Biochemist: The target is a Mut7-C RNAse domain-containing protein from Pseudomonadota.

Target sequence: MRFMCDEMLARLARLLRAAGYDTLLAADGGRDTPMLQQIKAEGRVLVTRDRRLAERAGPSAVLLSQDKTADQAAALAARLPIDWEHAPFTRCVIDNAPLREADEDEVGRMPADARALGGPYRACPSCGRLYWPGSHVKRMARQLHDLARMRPQA

Starting minibinder: MTKEEQAKLIKEIVEEGLADGASAEIIQMMILDNLDFYGGKPNQKVIADALIEQLSTPEDRELLKEIKESFYNNGYSRYKELIELLDEAL

The predicted pose of the binder on its target:
Amino acid sequence: MRFMCDEMLARLARLLRAAGYDTLLAADGGRDTPMLQQIKAEGRVLVTRDRRLAERAGPSAVLLSQDKTADQAAALAARLPIDWEHAPFTRCVIDNAPLREADEDEVGRMPADARALGGPYRACPSCGRLYWPGSHVKRMARQLHDLARMRPQA
Amino acid sequence: MTKEEQAKLIKEIVEEGLADGASAEIIQMMILDNLDFYGGKPNQKVIADALIEQLSTPEDRELLKEIKESFYNNGYSRYKELIELLDEAL
Repeated sequence: MRFMCDEMLARLARLLRAAGYDTLLAADGGRDTPMLQQIKAEGRVLVTRDRRLAERAGPSAVLLSQDKTADQAAALAARLPIDWEHAPFTRCVIDNAPLREADEDEVGRMPADARALGGPYRACPSCGRLYWPGSHVKRMARQLHDLARMRPQA
Repeated sequence: MTKEEQAKLIKEIVEEGLADGASAEIIQMMILDNLDFYGGKPNQKVIADALIEQLSTPEDRELLKEIKESFYNNGYSRYKELIELLDEAL
């Protein structure tokens, strides 16, 4: 399952990416028609707060009204079979690229405390960001776990 | 989320980020993403006060400045009060 989030849903898009889903984030000020063409061409589910955009995208689009990211995620999971623990931290949360295993040089450039934690150590091949199980990853993983526990069993 | 709960969460995030060697951008993103996830709208004065308290030493001053710059680059008009309070402390 692949997503397109509108620009108002950047935090939700980061959670979907953290769960392992291919999720594009629409650019601020982008035009609707090219975005709708991309959604159709790539078979993406549009997730948006814009009612008119959802109507133009068709019945597969998900219209969200919630303000808090946790409520947005819960509403999305009520409508689609999202597994928030699908493939955690296999995608870059910033640019959506699939992560690869970090090499020895990349691990060596991590802070000493990060190297002491143990792996997995991953790198974004697009932007070069390094991922390790530090506080950021642990807090996002906790959020994903909490969301998975809140969803009714299908 | 009460102001006290927001302050506690922010202080924990900063303390953890310092321990992990996290960049200013990561600390800034963690603050906003976690407050939004659990607590709704961030309170700018609470964020400012918590940052100033946790990053009060001379060694921490450069990190505080970088965190301010991260908020500036990601939403000056939205976070103007926060940025002005951090400027006053710096």

Structural biologist: Every structure and effect on binding here is predicted, not measured.

Biochemist: What happens with E to G at position 16 and D to F at position 33?

Structural biologist: The design scores far below the start and cannot be placed reliably. The binder's E16, in helix 1, forms a salt bridge with target R139, and its D33, in helix 2, pairs with target R11 and R14. Neither replacement carries a charge, and glycine may also loosen the helix.

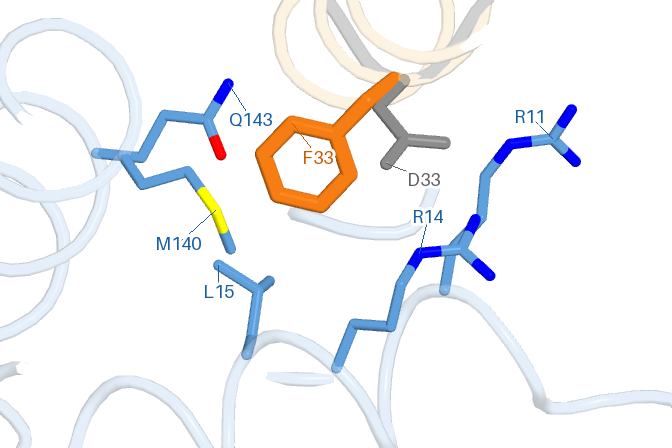
D to F at position 33, overlaid on the earlier pose near target R11 and R14, with the old side chain gray, the new one orange and target residues blue. In every panel, a dashed line is a polar contact in that particular model; the text counts only contacts that most of the models share.

Biochemist: And D to S at position 20 with M to S at position 29?

Structural biologist: The modelled interface deteriorates, and the pose becomes uncertain. Binder D20 hydrogen-bonds to target S135, while binder M29 lies against target R14 and I94. Serine may be too short for either job.

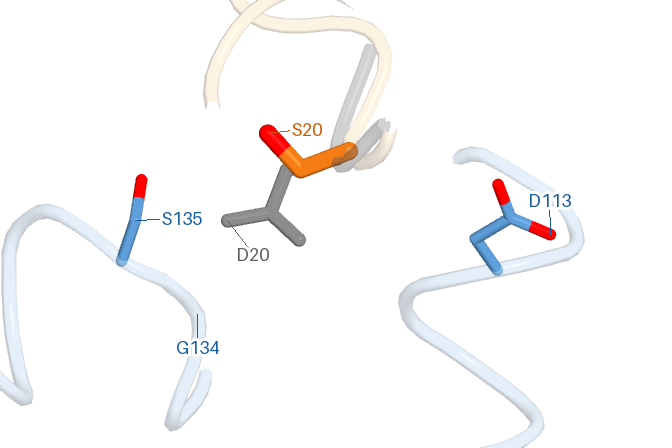
D to S at position 20, overlaid on the earlier pose near target G134 and S135.

Biochemist: How about N to I at position 34 and F to L at position 37?

Structural biologist: That scores far below the start, with no dependable pose. Isoleucine cannot reproduce binder N34's hydrogen bond to target Q143. Leucine probably fills less of the site that binder F37 occupies among target L15, T69, A70, Q143 and L147.

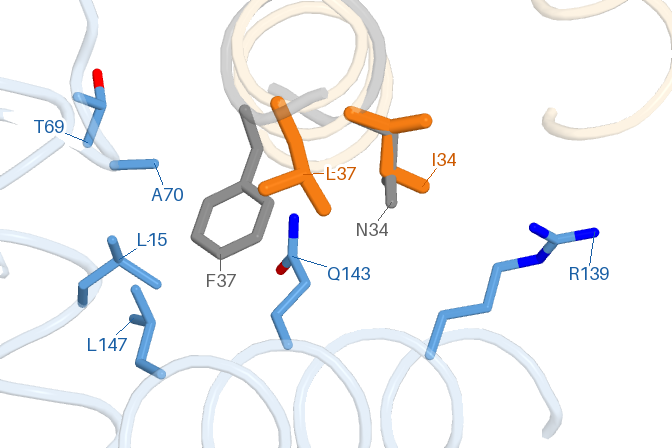
N to I at position 34 and F to L at position 37, with target L15, Q143 and L147.

Biochemist: Take E to D at position 12, N to D at 34, D to Q at 36 and F to Q at 37.

Structural biologist: The modelled interface deteriorates sharply, leaving the placement unclear. The aromatic ring goes again, and the mutations also touch binder E12's salt bridge to target R139 and the hydrogen bonds from binder N34 and D36 to target Q143 and T69. No single mutation can be blamed.

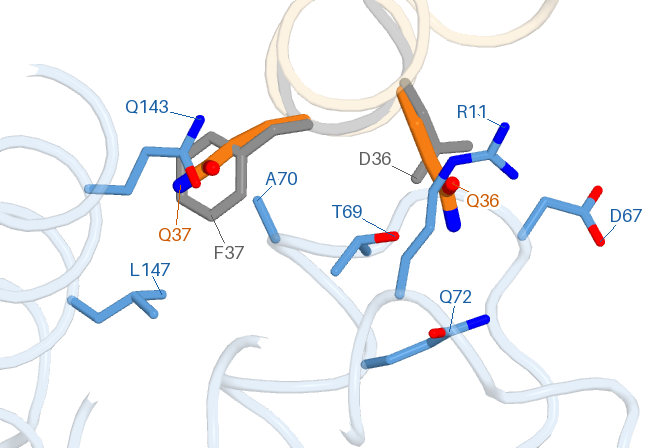
D to Q at position 36 and F to Q at position 37, overlaid on the earlier pose near target R11, T69 and Q143.

Biochemist: What about M to H at position 30 and F to Y at position 37?

Structural biologist: This scores above the start and becomes the current lead. Binder H30 keeps methionine's contact with target H136, though not with S135. Binder Y37 sits against target T69, A70 and Q143, and its backbone now hydrogen-bonds to that of A70. Keeping a ring plausibly suits this site, but the two mutations' contributions are inseparable.

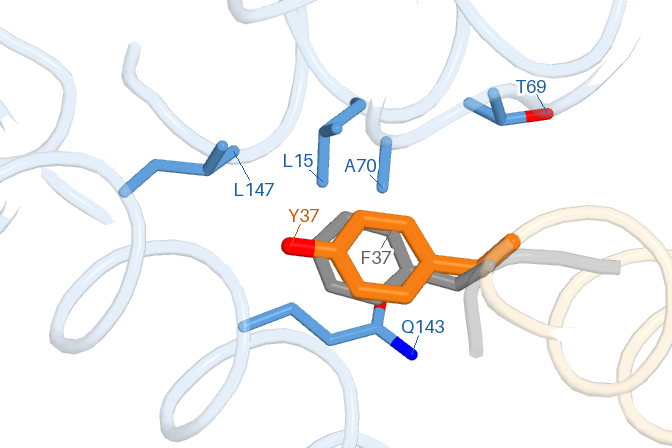
F to Y at position 37, with target T69, A70 and Q143.

Biochemist: From there, E to W at position 16 and A to F at position 19?

Structural biologist: It scores far below the current lead and finds no convincing pose. Binder E16's salt bridge to target R139 is again removed. Binder A19 only grazes target P111, and large rings may not fit along this part of helix 1.

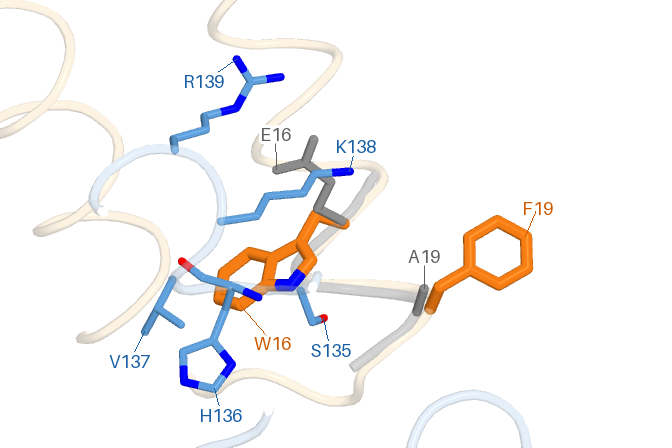
E to W at position 16 and A to F at position 19, overlaid on the earlier pose near target K138 and R139.

Biochemist: And L to A at position 9 with N to Q at position 34?

Structural biologist: The modelled interface deteriorates. Both binder positions still touch target R139, but the longer Q34 loses the hydrogen bond to target Q143. The binder also shifts, and its E16 no longer pairs with R139, which may add to the cost.

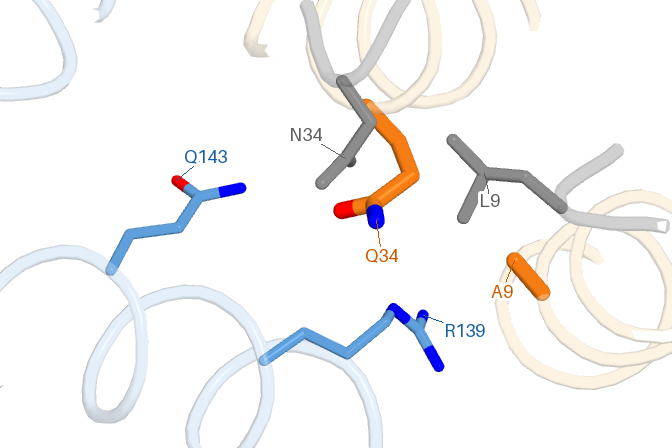
L to A at position 9 and N to Q at position 34, with target R139 and Q143.

Biochemist: What do L to V at position 9 and L to I at position 32 do?

Structural biologist: The design falls far below the current lead, without a reliable pose. Binder L9 rests on target R139, while binder L32 hardly reaches target R11. These contacts explain little, although branching next to the backbone makes both replacements less suited to helices.

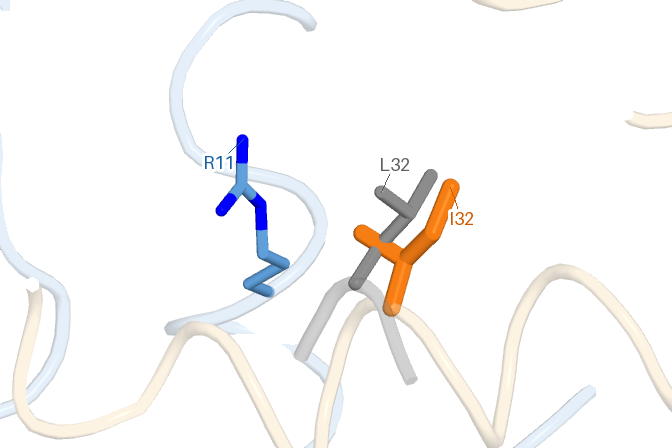
L to I at position 32, with target R11.

Biochemist: And L to Q at position 32 with N to W at position 34?

Structural biologist: Here the modelled interface deteriorates greatly, and the docking is unresolved. Binder L32 has little contact to lose, so I suspect tryptophan, which replaces N34's small hydrogen-bonding amide with a bulky ring beside target R139 and Q143.

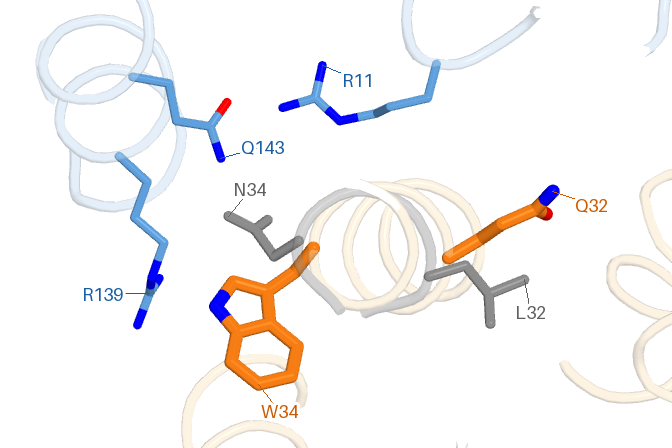
L to Q at position 32 and N to W at position 34, with target R11, R139 and Q143.

Biochemist: How do D to A at position 36 and G to A at position 39 fare?

Structural biologist: The modelled interface improves, and both mutations join the current lead. Binder A36 gives up a salt bridge to target R11 and a side-chain hydrogen bond to target T69, but still touches R11 and bonds to T69 through the backbone. Binder A39, like the glycine, just brushes target K68. The contacts don't explain the gain; alanine may steady helix 2.

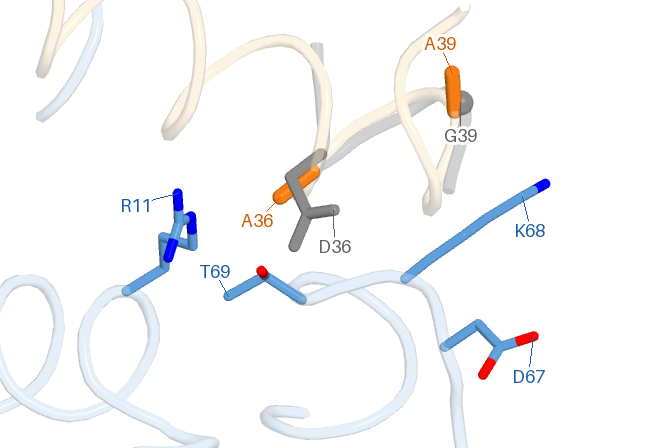
D to A at position 36 and G to A at position 39, with target R11, K68 and T69.

Biochemist: What about I to Y at position 26 and H to M at position 30?

Structural biologist: It scores about level with the current lead, which stays. Binder I26 contacts target R129, whereas tyrosine also hydrogen-bonds to it and reaches target I94 and H136. Binder M30 lies against H136 as histidine does. The extra contacts bring no net gain.

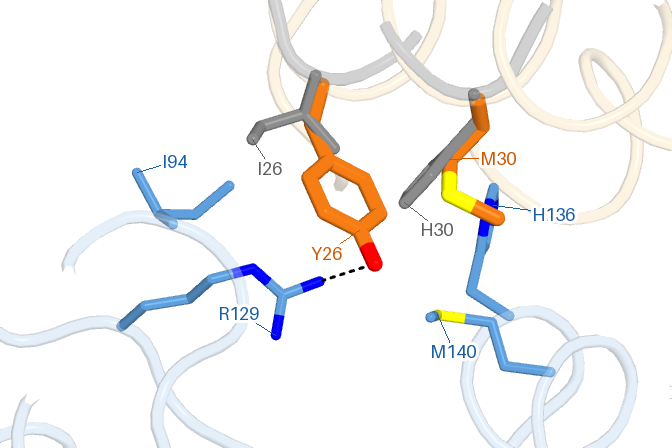
I to Y at position 26 and H to M at position 30, with target I94, R129 and H136.

Biochemist: And D to E at position 33 with Y to K at position 38?

Structural biologist: That design scores far below the current lead, and its pose is in doubt. Glutamate keeps the charge, but its length may spoil binder D33's pairing with target R11 and R14. Binder Y38 only skims target K68 and Q143, and lysine there could be repelled by K68.

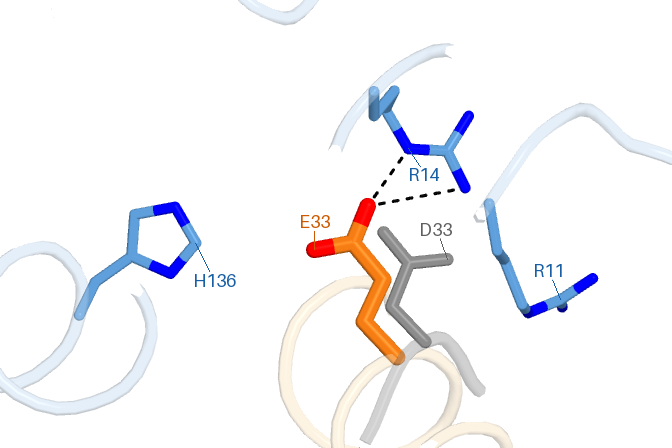
D to E at position 33, with target R11 and R14.

Biochemist: Suppose D to E at position 33 comes with M to I at position 29.

Structural biologist: The modelled interface again deteriorates sharply. Binder E33 pairs with target R14 but loses R11, and binder I29 makes no lasting contact where methionine reaches target R14 and I94. Side-chain length seems important at both positions, though neither is changed alone.

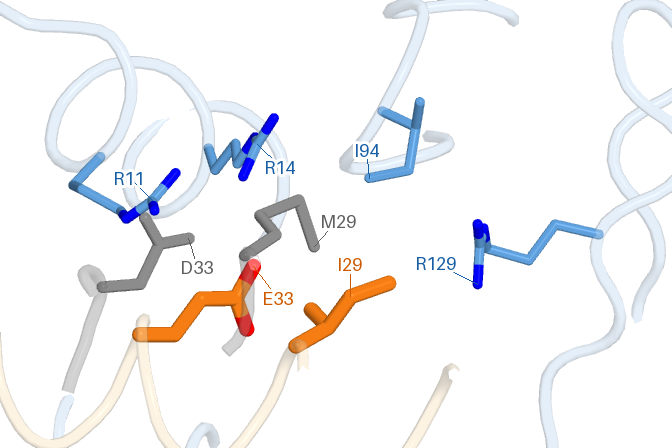
M to I at position 29 and D to E at position 33, with target R11, R14 and I94.

Biochemist: Consider M to L at position 29, L to R at 32, R to E at 78 and K to P at 80.

Structural biologist: This scores far below the current lead, with no trustworthy placement. Leucine may lack binder M29's reach, and binder R32 would put positive charge near target R11. The binder's R78 and K80 have no persistent target contacts, but proline could disrupt their helix 5.

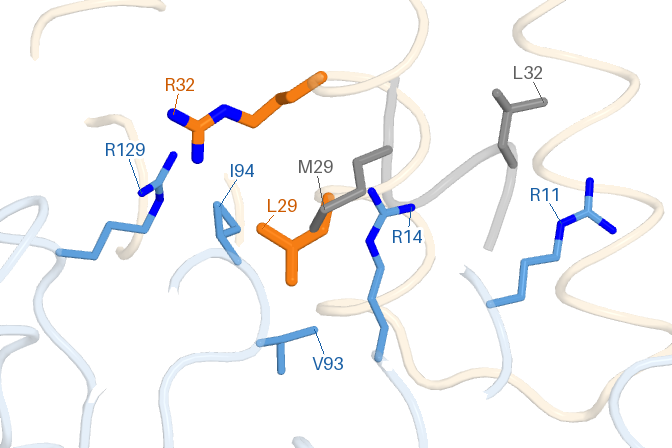
M to L at position 29 and L to R at position 32, with target R11, R14 and I94.

Biochemist: And M to F at position 29, Y to D at 37, Y to L at 38 and Y to V at 79?

Structural biologist: The modelled interface deteriorates severely, and no clear pose emerges. Aspartate puts a charge where binder Y37's ring meets target L15 and A70, and phenylalanine may be too rigid to replace binder M29. Binder Y38 and Y79 make only marginal contacts, so they seem less likely causes.

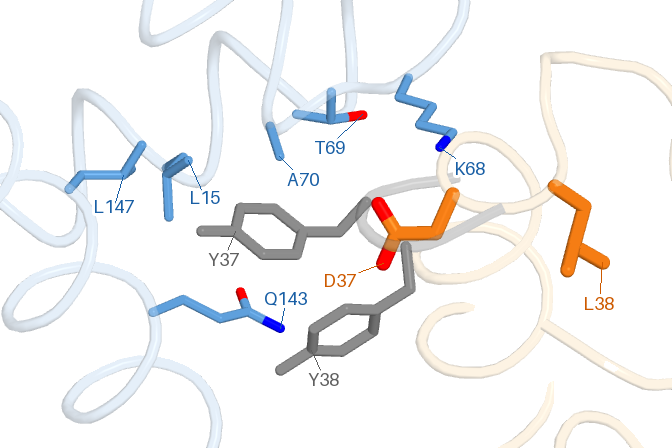
Y to D at position 37 and Y to L at position 38, overlaid on the earlier pose near target L15, A70 and Q143.

Biochemist: What about A to E at position 22, I to Y at 26, H to M at 30 and L to E at 32?

Structural biologist: It scores above the current lead and replaces it. In the binder's loop, E22 forms a salt bridge with target R129, where alanine has no steady contact. Binder E32 turns a glancing contact with target R11 into a salt bridge, while binder D33 loses its own bridge to R11 and binder R78 comes near that like charge. Binder Y26 spreads over target I94, R129 and H136, and M30 keeps the H136 contact. Since those two mutations are neutral together, the glutamates probably supply the gain.

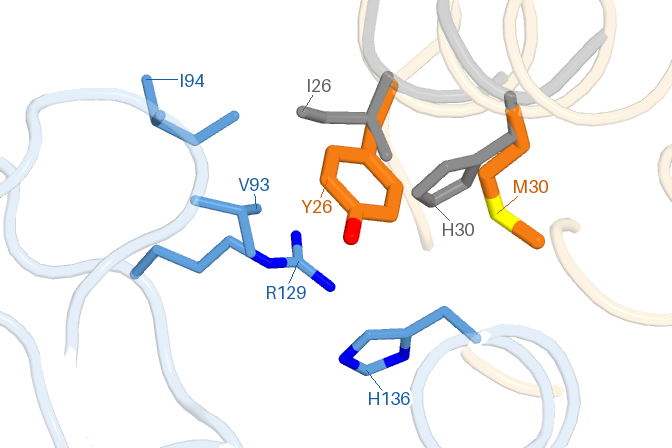
I to Y at position 26 and H to M at position 30, with target I94, R129 and H136.

Biochemist: Which design is best overall?

Structural biologist: That last one, which scores far above the start with a confidently predicted interface.

Final sequence: MTKEEQAKLIKEIVEEGLADGESAEYIQMMIEDNLAYYAGKPNQKVIADALIEQLSTPEDRELLKEIKESFYNNGYSRYKELIELLDEAL

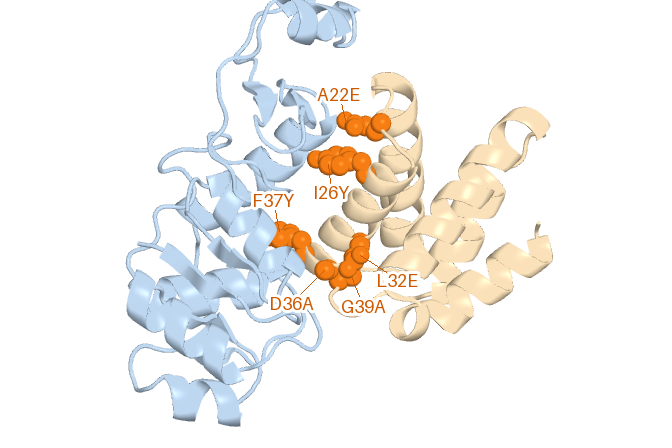
The final complex, with the target pale blue, the binder pale orange and side chains differing from the start as orange spheres.

Biochemist: So what does this target want from a binder?

Structural biologist: The predictions favor acidic side chains facing its arginines: binder E12 and E16 at R139, E22 at R129, E32 at R11 and D33 at R14. They also favor an aromatic ring at binder position 37 against target L15, A70 and L147, methionine at 29 against target I94, and asparagine at 34 bonding to target Q143. Alanines suit binder positions 36 and 39, while 26 accepts isoleucine or tyrosine and 30 methionine or histidine.

Although mutations always come in groups, the predictions argue against losing the ring at 37, removing the charge at 16, or replacing M29, D33 or N34, even with similar residues.